# Antibody recognition of an archaeal Trm112 family protein

The target, a Trm112 family protein from Archaea: MREGFRIKRKLMDILACPIDKYYPLELHVFEEKEEIVEGLIVCPKCLRWYPIRDEIPEMLPDELREEKDDLPFLEKWKDRIPKKILLEGKPFNLRKKAET

The starting antibody Fv, numbered sequentially along each chain: VH: EVQLVQSGGGLVKPGGSLRLSCAASGIIIRFYYMSWVRQAPGKGLEWVSVIFTDGSTKYADSVKGRFTISRDNSKNTLYLQMNSLRAEDTAVYYCARSPVFFPNLILFDYWGQGTLVTVSS VL: DIQMTQSPSSLSASVGDRVTITCRASQSVSYALNWYQQKPGKAPKLLIYAAKFLYSGVPSRFSGSGSETEFTLTISSLHPDDFATYYCQQGTDNYPLTFGQGTKVEIK

Modelled complex:
Amino acid sequence: MREGFRIKRKLMDILACPIDKYYPLELHVFEEKEEIVEGLIVCPKCLRWYPIRDEIPEMLPDELREEKDDLPFLEKWKDRIPKKILLEGKPFNLRKKAET
Amino acid sequence: EVQLVQSGGGLVKPGGSLRLSCAASGIIIRFYYMSWVRQAPGKGLEWVSVIFTDGSTKYADSVKGRFTISRDNSKNTLYLQMNSLRAEDTAVYYCARSPVFFPNLILFDYWGQGTLVTVSS
Amino acid sequence: DIQMTQSPSSLSASVGDRVTITCRASQSVSYALNWYQQKPGKAPKLLIYAAKFLYSGVPSRFSGSGSETEFTLTISSLHPDDFATYYCQQGTDNYPLTFGQGTKVEIK
């Protein structure tokens, strides 16, 4: 496990954007069992988004983000992700695909 | 997998110097706060120093002016230069990582294996 | 500086016992209190962060509570693997970062 922190709704009270330190962040839950399994954490200031995959939030700086992992995540959950993030999200988004 | 692999300890006489190293893999240390934490034999944990993401640093009063924390981002390695060593500096020294996405909360989620420094005549 | 005082300094308990360790801060640290487990010859391991959140991979028998100046770590049913020394640590941005003196838990 990369960060070793599972996201609870109450944890959002203390979670900030690792890039610009903006608080509070927005949480979008896509799949939940006992824990949040899949979801999205959004910084409303810079529009960076951070996936929750298999219960683990991946709050990485842009240099460690991989387009090959990020774009499929956006595609899988596009009906649940805010349009602003799909079009303007950072570091990667679906603007080119949405325009075609 | 995250690993913090330490080296550079040993026996040194009072007034001597040592440089400790903490080589990281599985993370890029420039994106995190990195600290040194020490533990004298049979004693508790004592925070020693931190280097922040912007390169600024802080030190415990007991080591200020004698110890220098630094990092080499190209080698992904954290250092502690220890000068003017004293007997009370004898301890196991740990490097440790702190995530930066908790405002007003500093914690240590990954630790190196520890390096013994013995300061004795 | 923020002083952290743990109690008890040591305890002996049997497998299956409920164990409670307390940590008091000399001034408010809000939620910024972490708990670590350390076994002899090993680095500390994070157990609880922000007073009450369980770190990934930590057994659910561990729990934390408290805020401001008084905090507890509870082991609901002690296991042989829980023989260790436990440390609290205040993690405010008010340096120096400080640890409690530790609580040694011995298994009978």

Every structure and outcome here reflects a model's prediction of the interface rather than a laboratory measurement.

## Heavy-chain loops near target Phe5 and Glu63

By the model's reckoning, the heavy Pro99Arg variant was a far weaker binder than its parent, the starting design. Pro99, in CDR-H3, had packed on target Phe5, and with arginine the complex could not be placed reliably. A long, charged side chain probably replaced the ring poorly, both as a nonpolar contact and as a restraint on the loop.

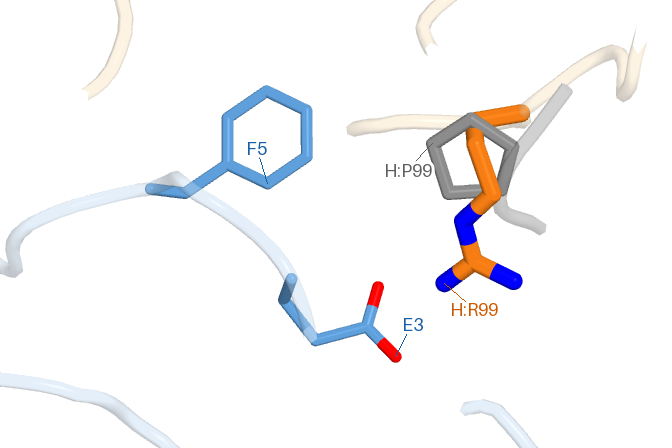
Heavy Pro99Arg laid onto the parent's pose near target Glu3 and Phe5, with the old side chain gray, the new one orange and target residues blue. Dashes in these pictures mark polar contacts in a single prediction; the text goes by what most predictions agree on, which may be fewer bonds.

Heavy Arg30Asn, when compared with the parent, produced roughly equivalent predicted binding. This CDR-H1 arginine had only grazed target Glu63, and asparagine made no lasting contact, suggesting that the position contributed little. Elsewhere, light Lys52 no longer lay close to the like-charged target Lys10. The parent was retained.

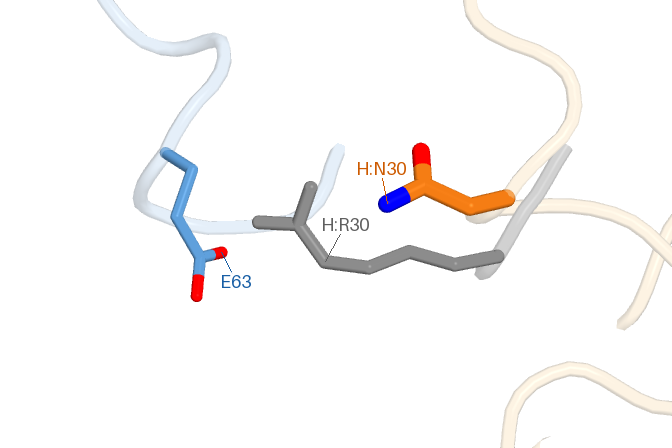
Heavy Arg30Asn beside target Glu63.

## Contacts from target Gly4 to Ile14

Light Tyr31Arg/Tyr49Ser weakened predicted binding. Tyr31 of CDR-L1 had rested on target Ile14, and framework Tyr49 on target Phe5 and Leu11. The variant's binding mode was uncertain. Trading broad rings for a charged side chain and a small polar one plausibly uncovered these nonpolar residues, although the two effects could not be separated.

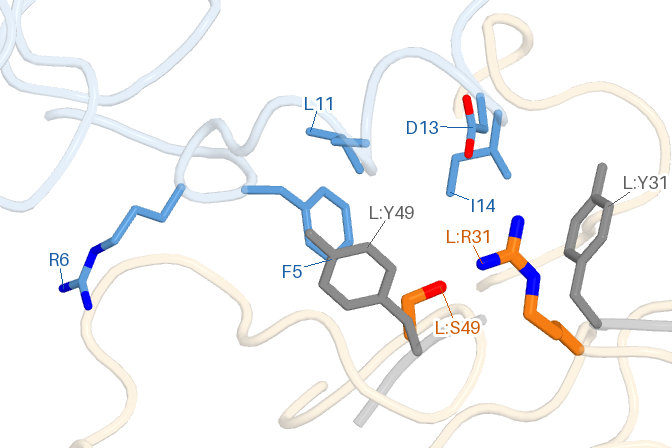
Light Tyr31Arg/Tyr49Ser with target Phe5, Arg6, Leu11, Asp13 and Ile14.

Against the target, the heavy Leu105Pro form was predicted to perform far worse than the parent. Leu105 had only brushed target Ile14, yet the variant had no dependable docked structure. So slight a contact did not explain the loss. Proline, which restricts the backbone and lacks an amide hydrogen, may have distorted CDR-H3.

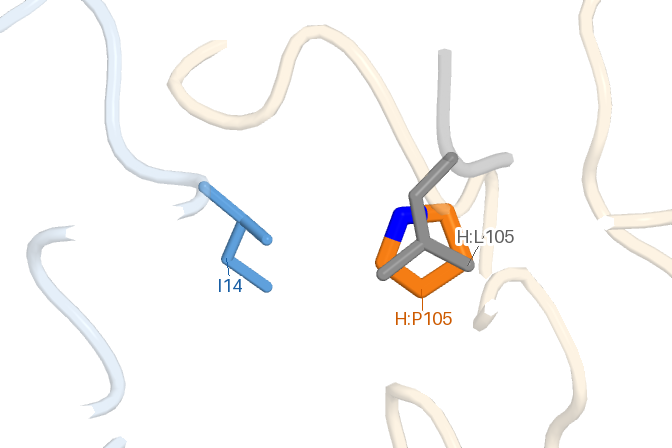
Heavy Leu105Pro beside target Ile14.

Swapped into the parent, light Phe53Ile impaired modelled binding. The CDR-L2 phenylalanine had lain against target Lys8, Lys10 and Leu11, whereas isoleucine left the arrangement unresolved. Hydrophobicity alone was apparently insufficient: a flat ring may cover the leucine and the lysines' hydrocarbon stems better than a shorter, branched side chain.

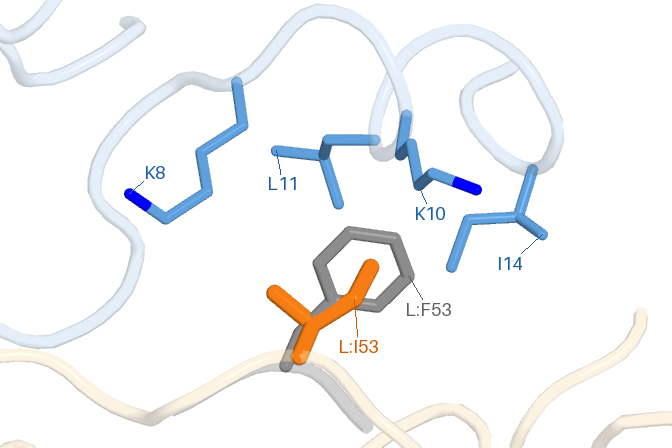
Light Phe53Ile with target Lys8, Lys10, Leu11 and Ile14.

The model judged the light Tyr55Glu variant a weaker binder than the parent. Tyr55, also in CDR-L2, had packed on target Gly4 and Phe5, and no trustworthy pose emerged without it. Glycine leaves its backbone accessible to a flat ring. Glutamate probably forfeited that fit while bringing negative charge toward target Glu3.

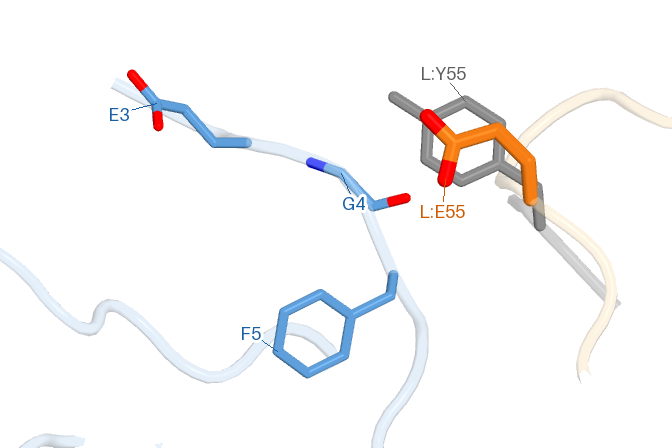
Light Tyr55Glu with target Glu3, Gly4 and Phe5.

## The central residues of CDR-H3

Heavy Phe101Tyr gave computed binding about equal to the parent's. Both rings packed on target Phe5, Leu15, Pro18 and Met59, and both residues made a backbone-to-backbone hydrogen bond with target Ala16. Tyrosine added packing and a hydrogen bond to target Glu3, but that bond may only have repaid the cost of displacing water. Phenylalanine was kept.

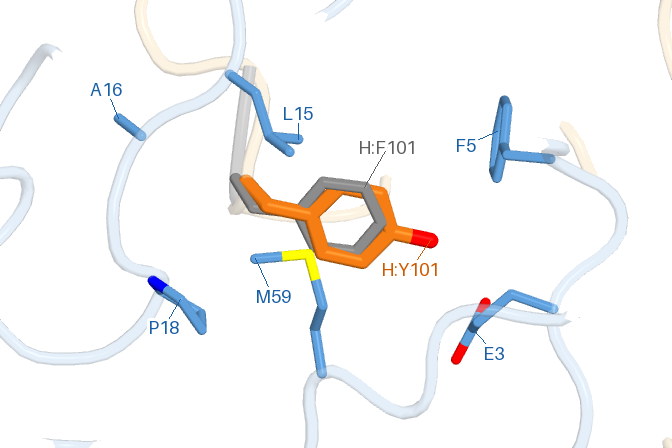
Heavy Phe101Tyr with target Glu3, Phe5, Leu15, Ala16, Pro18 and Met59.

Heavy Pro103Arg greatly strengthened predicted binding and gave a new parent. Proline had packed on target Ile14, Leu15 and Ala16. Arginine packed on target Ile14 and Tyr23, hydrogen-bonded to the backbone of target Asp13, and formed a backbone-to-backbone bond with Ile14. The gain plausibly came from hydrogen-bond donors that proline lacks, well suited to exposed carbonyls on this helical stretch. Elsewhere, light Ser56 gained a hydrogen bond to the backbone of target Arg2, while heavy Phe102 lost contact with target Leu11.

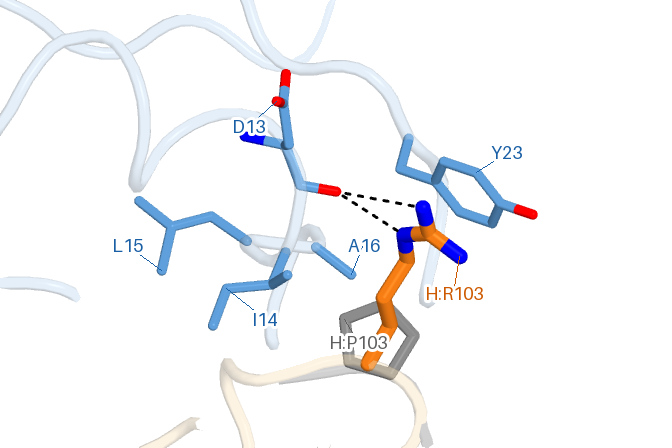
Heavy Pro103Arg with target Asp13, Ile14, Leu15, Ala16 and Tyr23.

In the predictions, the heavy Phe102Gly form performed far worse than this new parent. Phe102 had nestled against target Phe5, Ile14 and Leu15, and the glycine variant could not be docked with confidence. Removing the ring presumably left a void in this hydrophobic cluster and may also have loosened the loop.

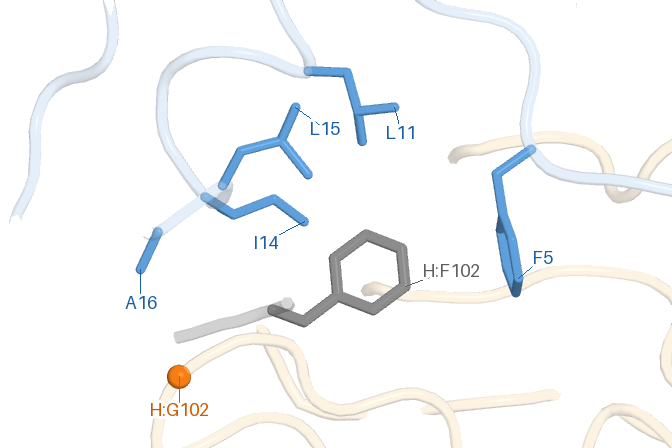
Heavy Phe102Gly laid onto the parent's pose, with target Phe5, Leu11, Ile14, Leu15 and Ala16.

Introduced into the parent, heavy Leu105Gly/Leu107Arg severely impaired modelled binding. Leu105 had lain at the edge of target Ile14 and Leu107 against target Phe5, but the variant's position was poorly defined. Either mutation could have been responsible, glycine by making the loop more flexible or arginine by putting charge into a nonpolar contact.

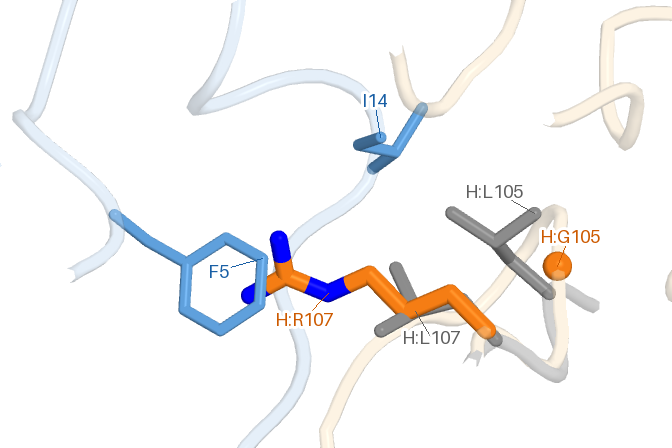
Heavy Leu105Gly/Leu107Arg laid onto the parent's pose, with target Phe5 and Ile14.

By the model's estimate, the heavy Phe102Arg variant was a much weaker binder than the parent. The ring's packing on target Phe5, Ile14 and Leu15 gave way to an uncertain complex. Since neither glycine nor bulky arginine could stand in, the site appeared to need nonpolar surface as well as volume.

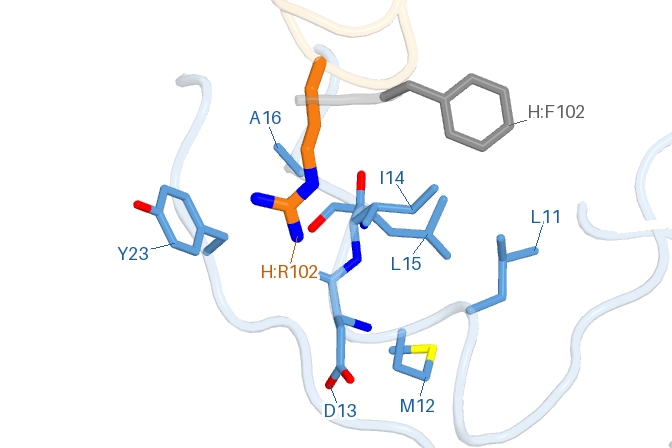
Heavy Phe102Arg with target Leu11, Met12, Asp13, Ile14, Leu15, Ala16 and Tyr23.

Heavy Phe101Trp/light Phe53Arg, relative to the parent, produced far looser predicted binding. Tryptophan kept target Phe5, Met59 and the backbone bond to Ala16, but exchanged contact with target Pro18 for Glu3. Light Arg53 still touched target Leu11, reached Ile14, and hydrogen-bonded to the backbone of Lys10 instead of packing on it. Light Tyr55 and Ser56 lost contact with target Glu3, and Ser56 lost its bond to target Arg2. An oversized ring or a positive charge beside Lys10 might have been to blame, but neither was tested alone.

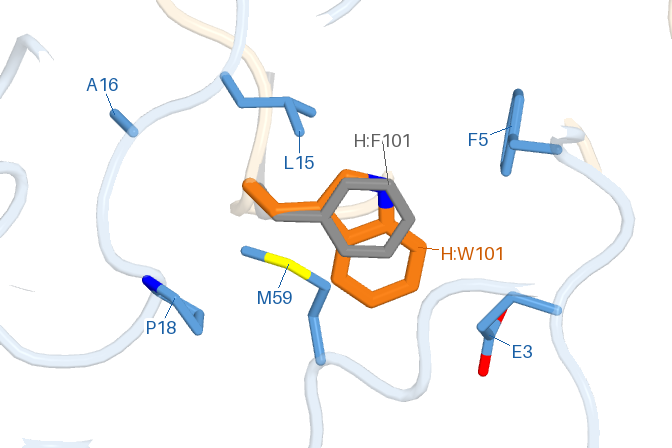
Heavy Phe101Trp with target Glu3, Phe5, Leu15, Ala16, Pro18 and Met59.

## CDR-L2 and the adjoining hydrophobic surface

Light Lys52Glu strengthened predicted binding and was carried forward. Lysine had made only glancing contact with target Lys10, whereas glutamate packed against it and formed a salt bridge. Complementary charge was the likely benefit, evidently outweighing the loss of packing between light Tyr55 and target Glu3.

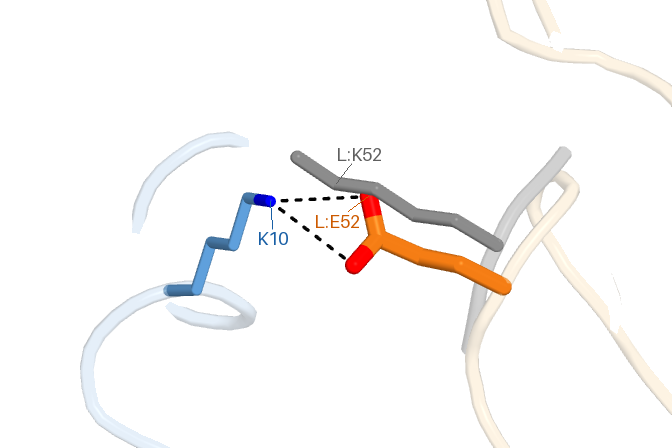
Light Lys52Glu beside target Lys10.

Against the target, the light Tyr49Phe form was computed to perform on a par with the parent. Either ring packed on target Phe5 and Leu11, suggesting that the hydroxyl was dispensable. Heavy Pro99 and Leu107 lost contact with target Phe5, and heavy Phe31 with target Leu64, at no clear cost. Tyrosine remained in place.

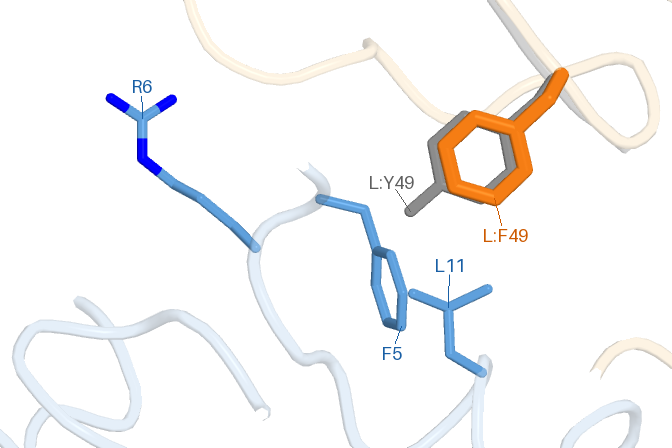
Light Tyr49Phe with target Phe5, Arg6 and Leu11.

Swapped into the parent, heavy Phe101Ile/light Glu52Asp boosted predicted binding, and this variant became the next parent. Isoleucine gave up target Phe5 and picked up Leu15, while preserving the Pro18 and Met59 contacts and the backbone bond to Ala16. Aspartate kept the salt bridge to target Lys10 without glutamate's packing. A compact, branched residue may have fitted the hydrophobic site better, or the shorter acid may have paired more favorably; the credit could not be divided.

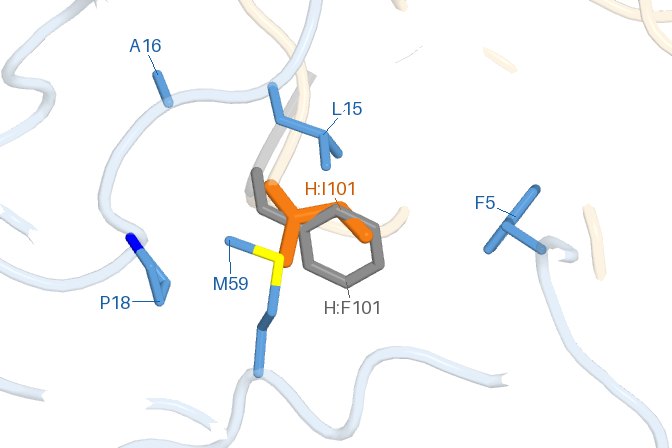
Heavy Phe101Ile with target Phe5, Leu15, Ala16, Pro18 and Met59.

The model rated the heavy Phe102Pro/light Asp52Phe variant a far weaker binder than the parent and found no reliable placement for it. The mutations removed both the ring that met target Phe5, Ile14 and Leu15 and the acid that paired with target Lys10. Earlier variants suggested that each mattered, so both losses may have contributed.

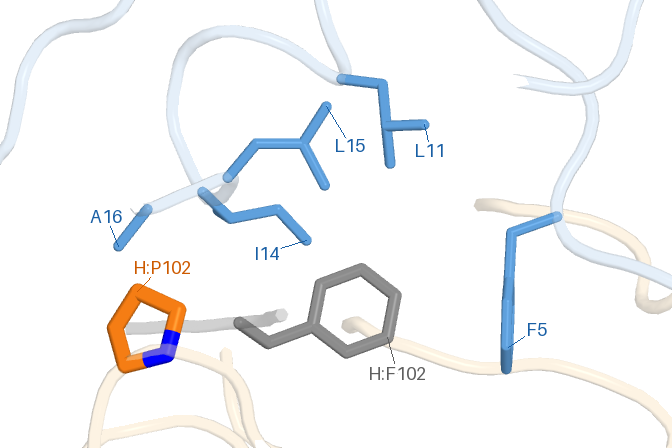
Heavy Phe102Pro laid onto the parent's pose, with target Phe5, Leu11, Ile14, Leu15 and Ala16.

## Margins of the CDR-H3 site

Heavy Val100Ile/light Ala50Asp, when compared with the parent, produced looser modelled binding. Valine had skimmed target Pro18 and Lys21, whereas isoleucine packed on Pro18 and hydrogen-bonded through its backbone to Lys21. Light Ala50 had scarcely reached target Ile14, but aspartate pressed against it. Light Tyr31 lost its own contact with Ile14, and light Ser56 its contact with target Glu3. Placing a carboxylate against a nonpolar side chain may have outweighed the new contacts, though its effect was not isolated.

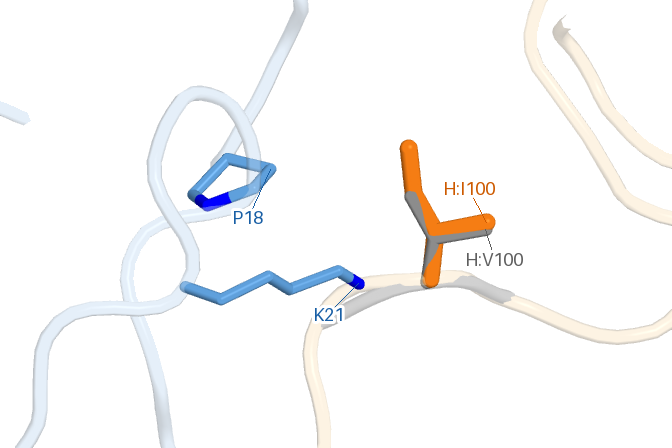
Heavy Val100Ile with target Pro18 and Lys21.

Heavy Arg103Trp/Asp109Arg sharply weakened predicted binding. Tryptophan retained the packing on target Ile14 and Tyr23 and the backbone bond to Ile14, but lost the hydrogen bond to the backbone of target Asp13. Asp109 had packed on target Phe5, whereas arginine merely grazed target Glu3. Heavy Arg97 gained a salt bridge to Glu3 and heavy Val100 packed on target Pro18, while light Ser56 lost contact with Glu3. The missing Asp13 bond and Phe5 contact were both plausible causes.

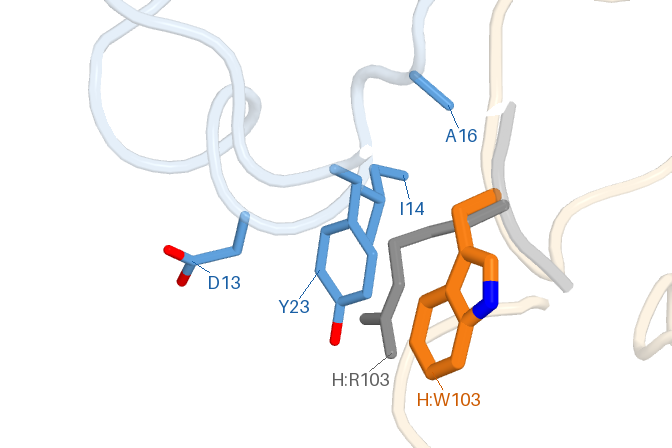
Heavy Arg103Trp with target Asp13, Ile14, Ala16 and Tyr23.

## What the target asks of a binder

The best design carried heavy Phe101Ile/Pro103Arg and light Lys52Asp. It had a confidently modelled interface and was predicted to bind far better than the starting design.

Its sequence: VH: EVQLVQSGGGLVKPGGSLRLSCAASGIIIRFYYMSWVRQAPGKGLEWVSVIFTDGSTKYADSVKGRFTISRDNSKNTLYLQMNSLRAEDTAVYYCARSPVIFRNLILFDYWGQGTLVTVSS VL: DIQMTQSPSSLSASVGDRVTITCRASQSVSYALNWYQQKPGKAPKLLIYAADFLYSGVPSRFSGSGSETEFTLTISSLHPDDFATYYCQQGTDNYPLTFGQGTKVEIK

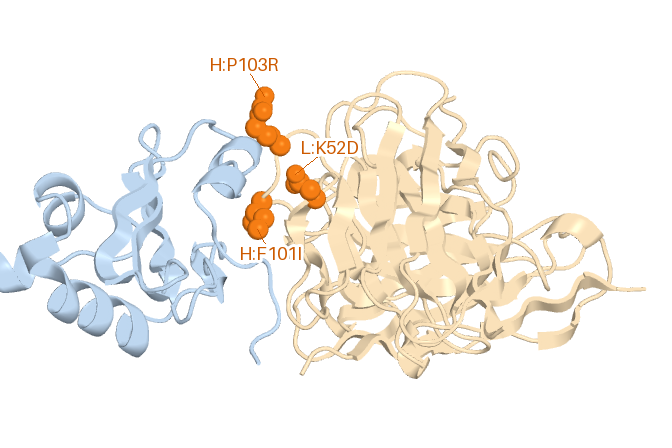
The final complex, with the target pale blue, the binder pale orange and side chains that differ from the start as orange spheres.

The predictions favored broad nonpolar coverage of target Phe5, Leu11, Ile14 and Leu15, centered on a phenylalanine at heavy 102. They supported keeping heavy Pro99 and the rings at light 53 and 55, and less directly heavy Leu107 and the rings at light 31 and 49. Heavy 101 suited a moderately sized hydrophobic residue facing target Pro18 and Met59, with its backbone bonded to Ala16. Isoleucine served there in the best design, and phenylalanine and tyrosine were about equal.

Among polar contacts, the predictions favored arginine at heavy 103, bonding to the backbone of target Asp13 and Ile14, and an acid at light 52 opposite target Lys10. In the final model, light Ser56 also bonded to the backbone of target Arg2 and Gly4, and heavy Ile28 and Phe31 covered target Leu64, though these positions were never varied.

The predictions disfavored introducing charge against the hydrophobic patch, shrinking the rings that covered it, and putting glycine at heavy 102 or proline at heavy 105. Extra contacts around target Glu3 brought no evident reward, and were no substitute for keeping that nonpolar core intact.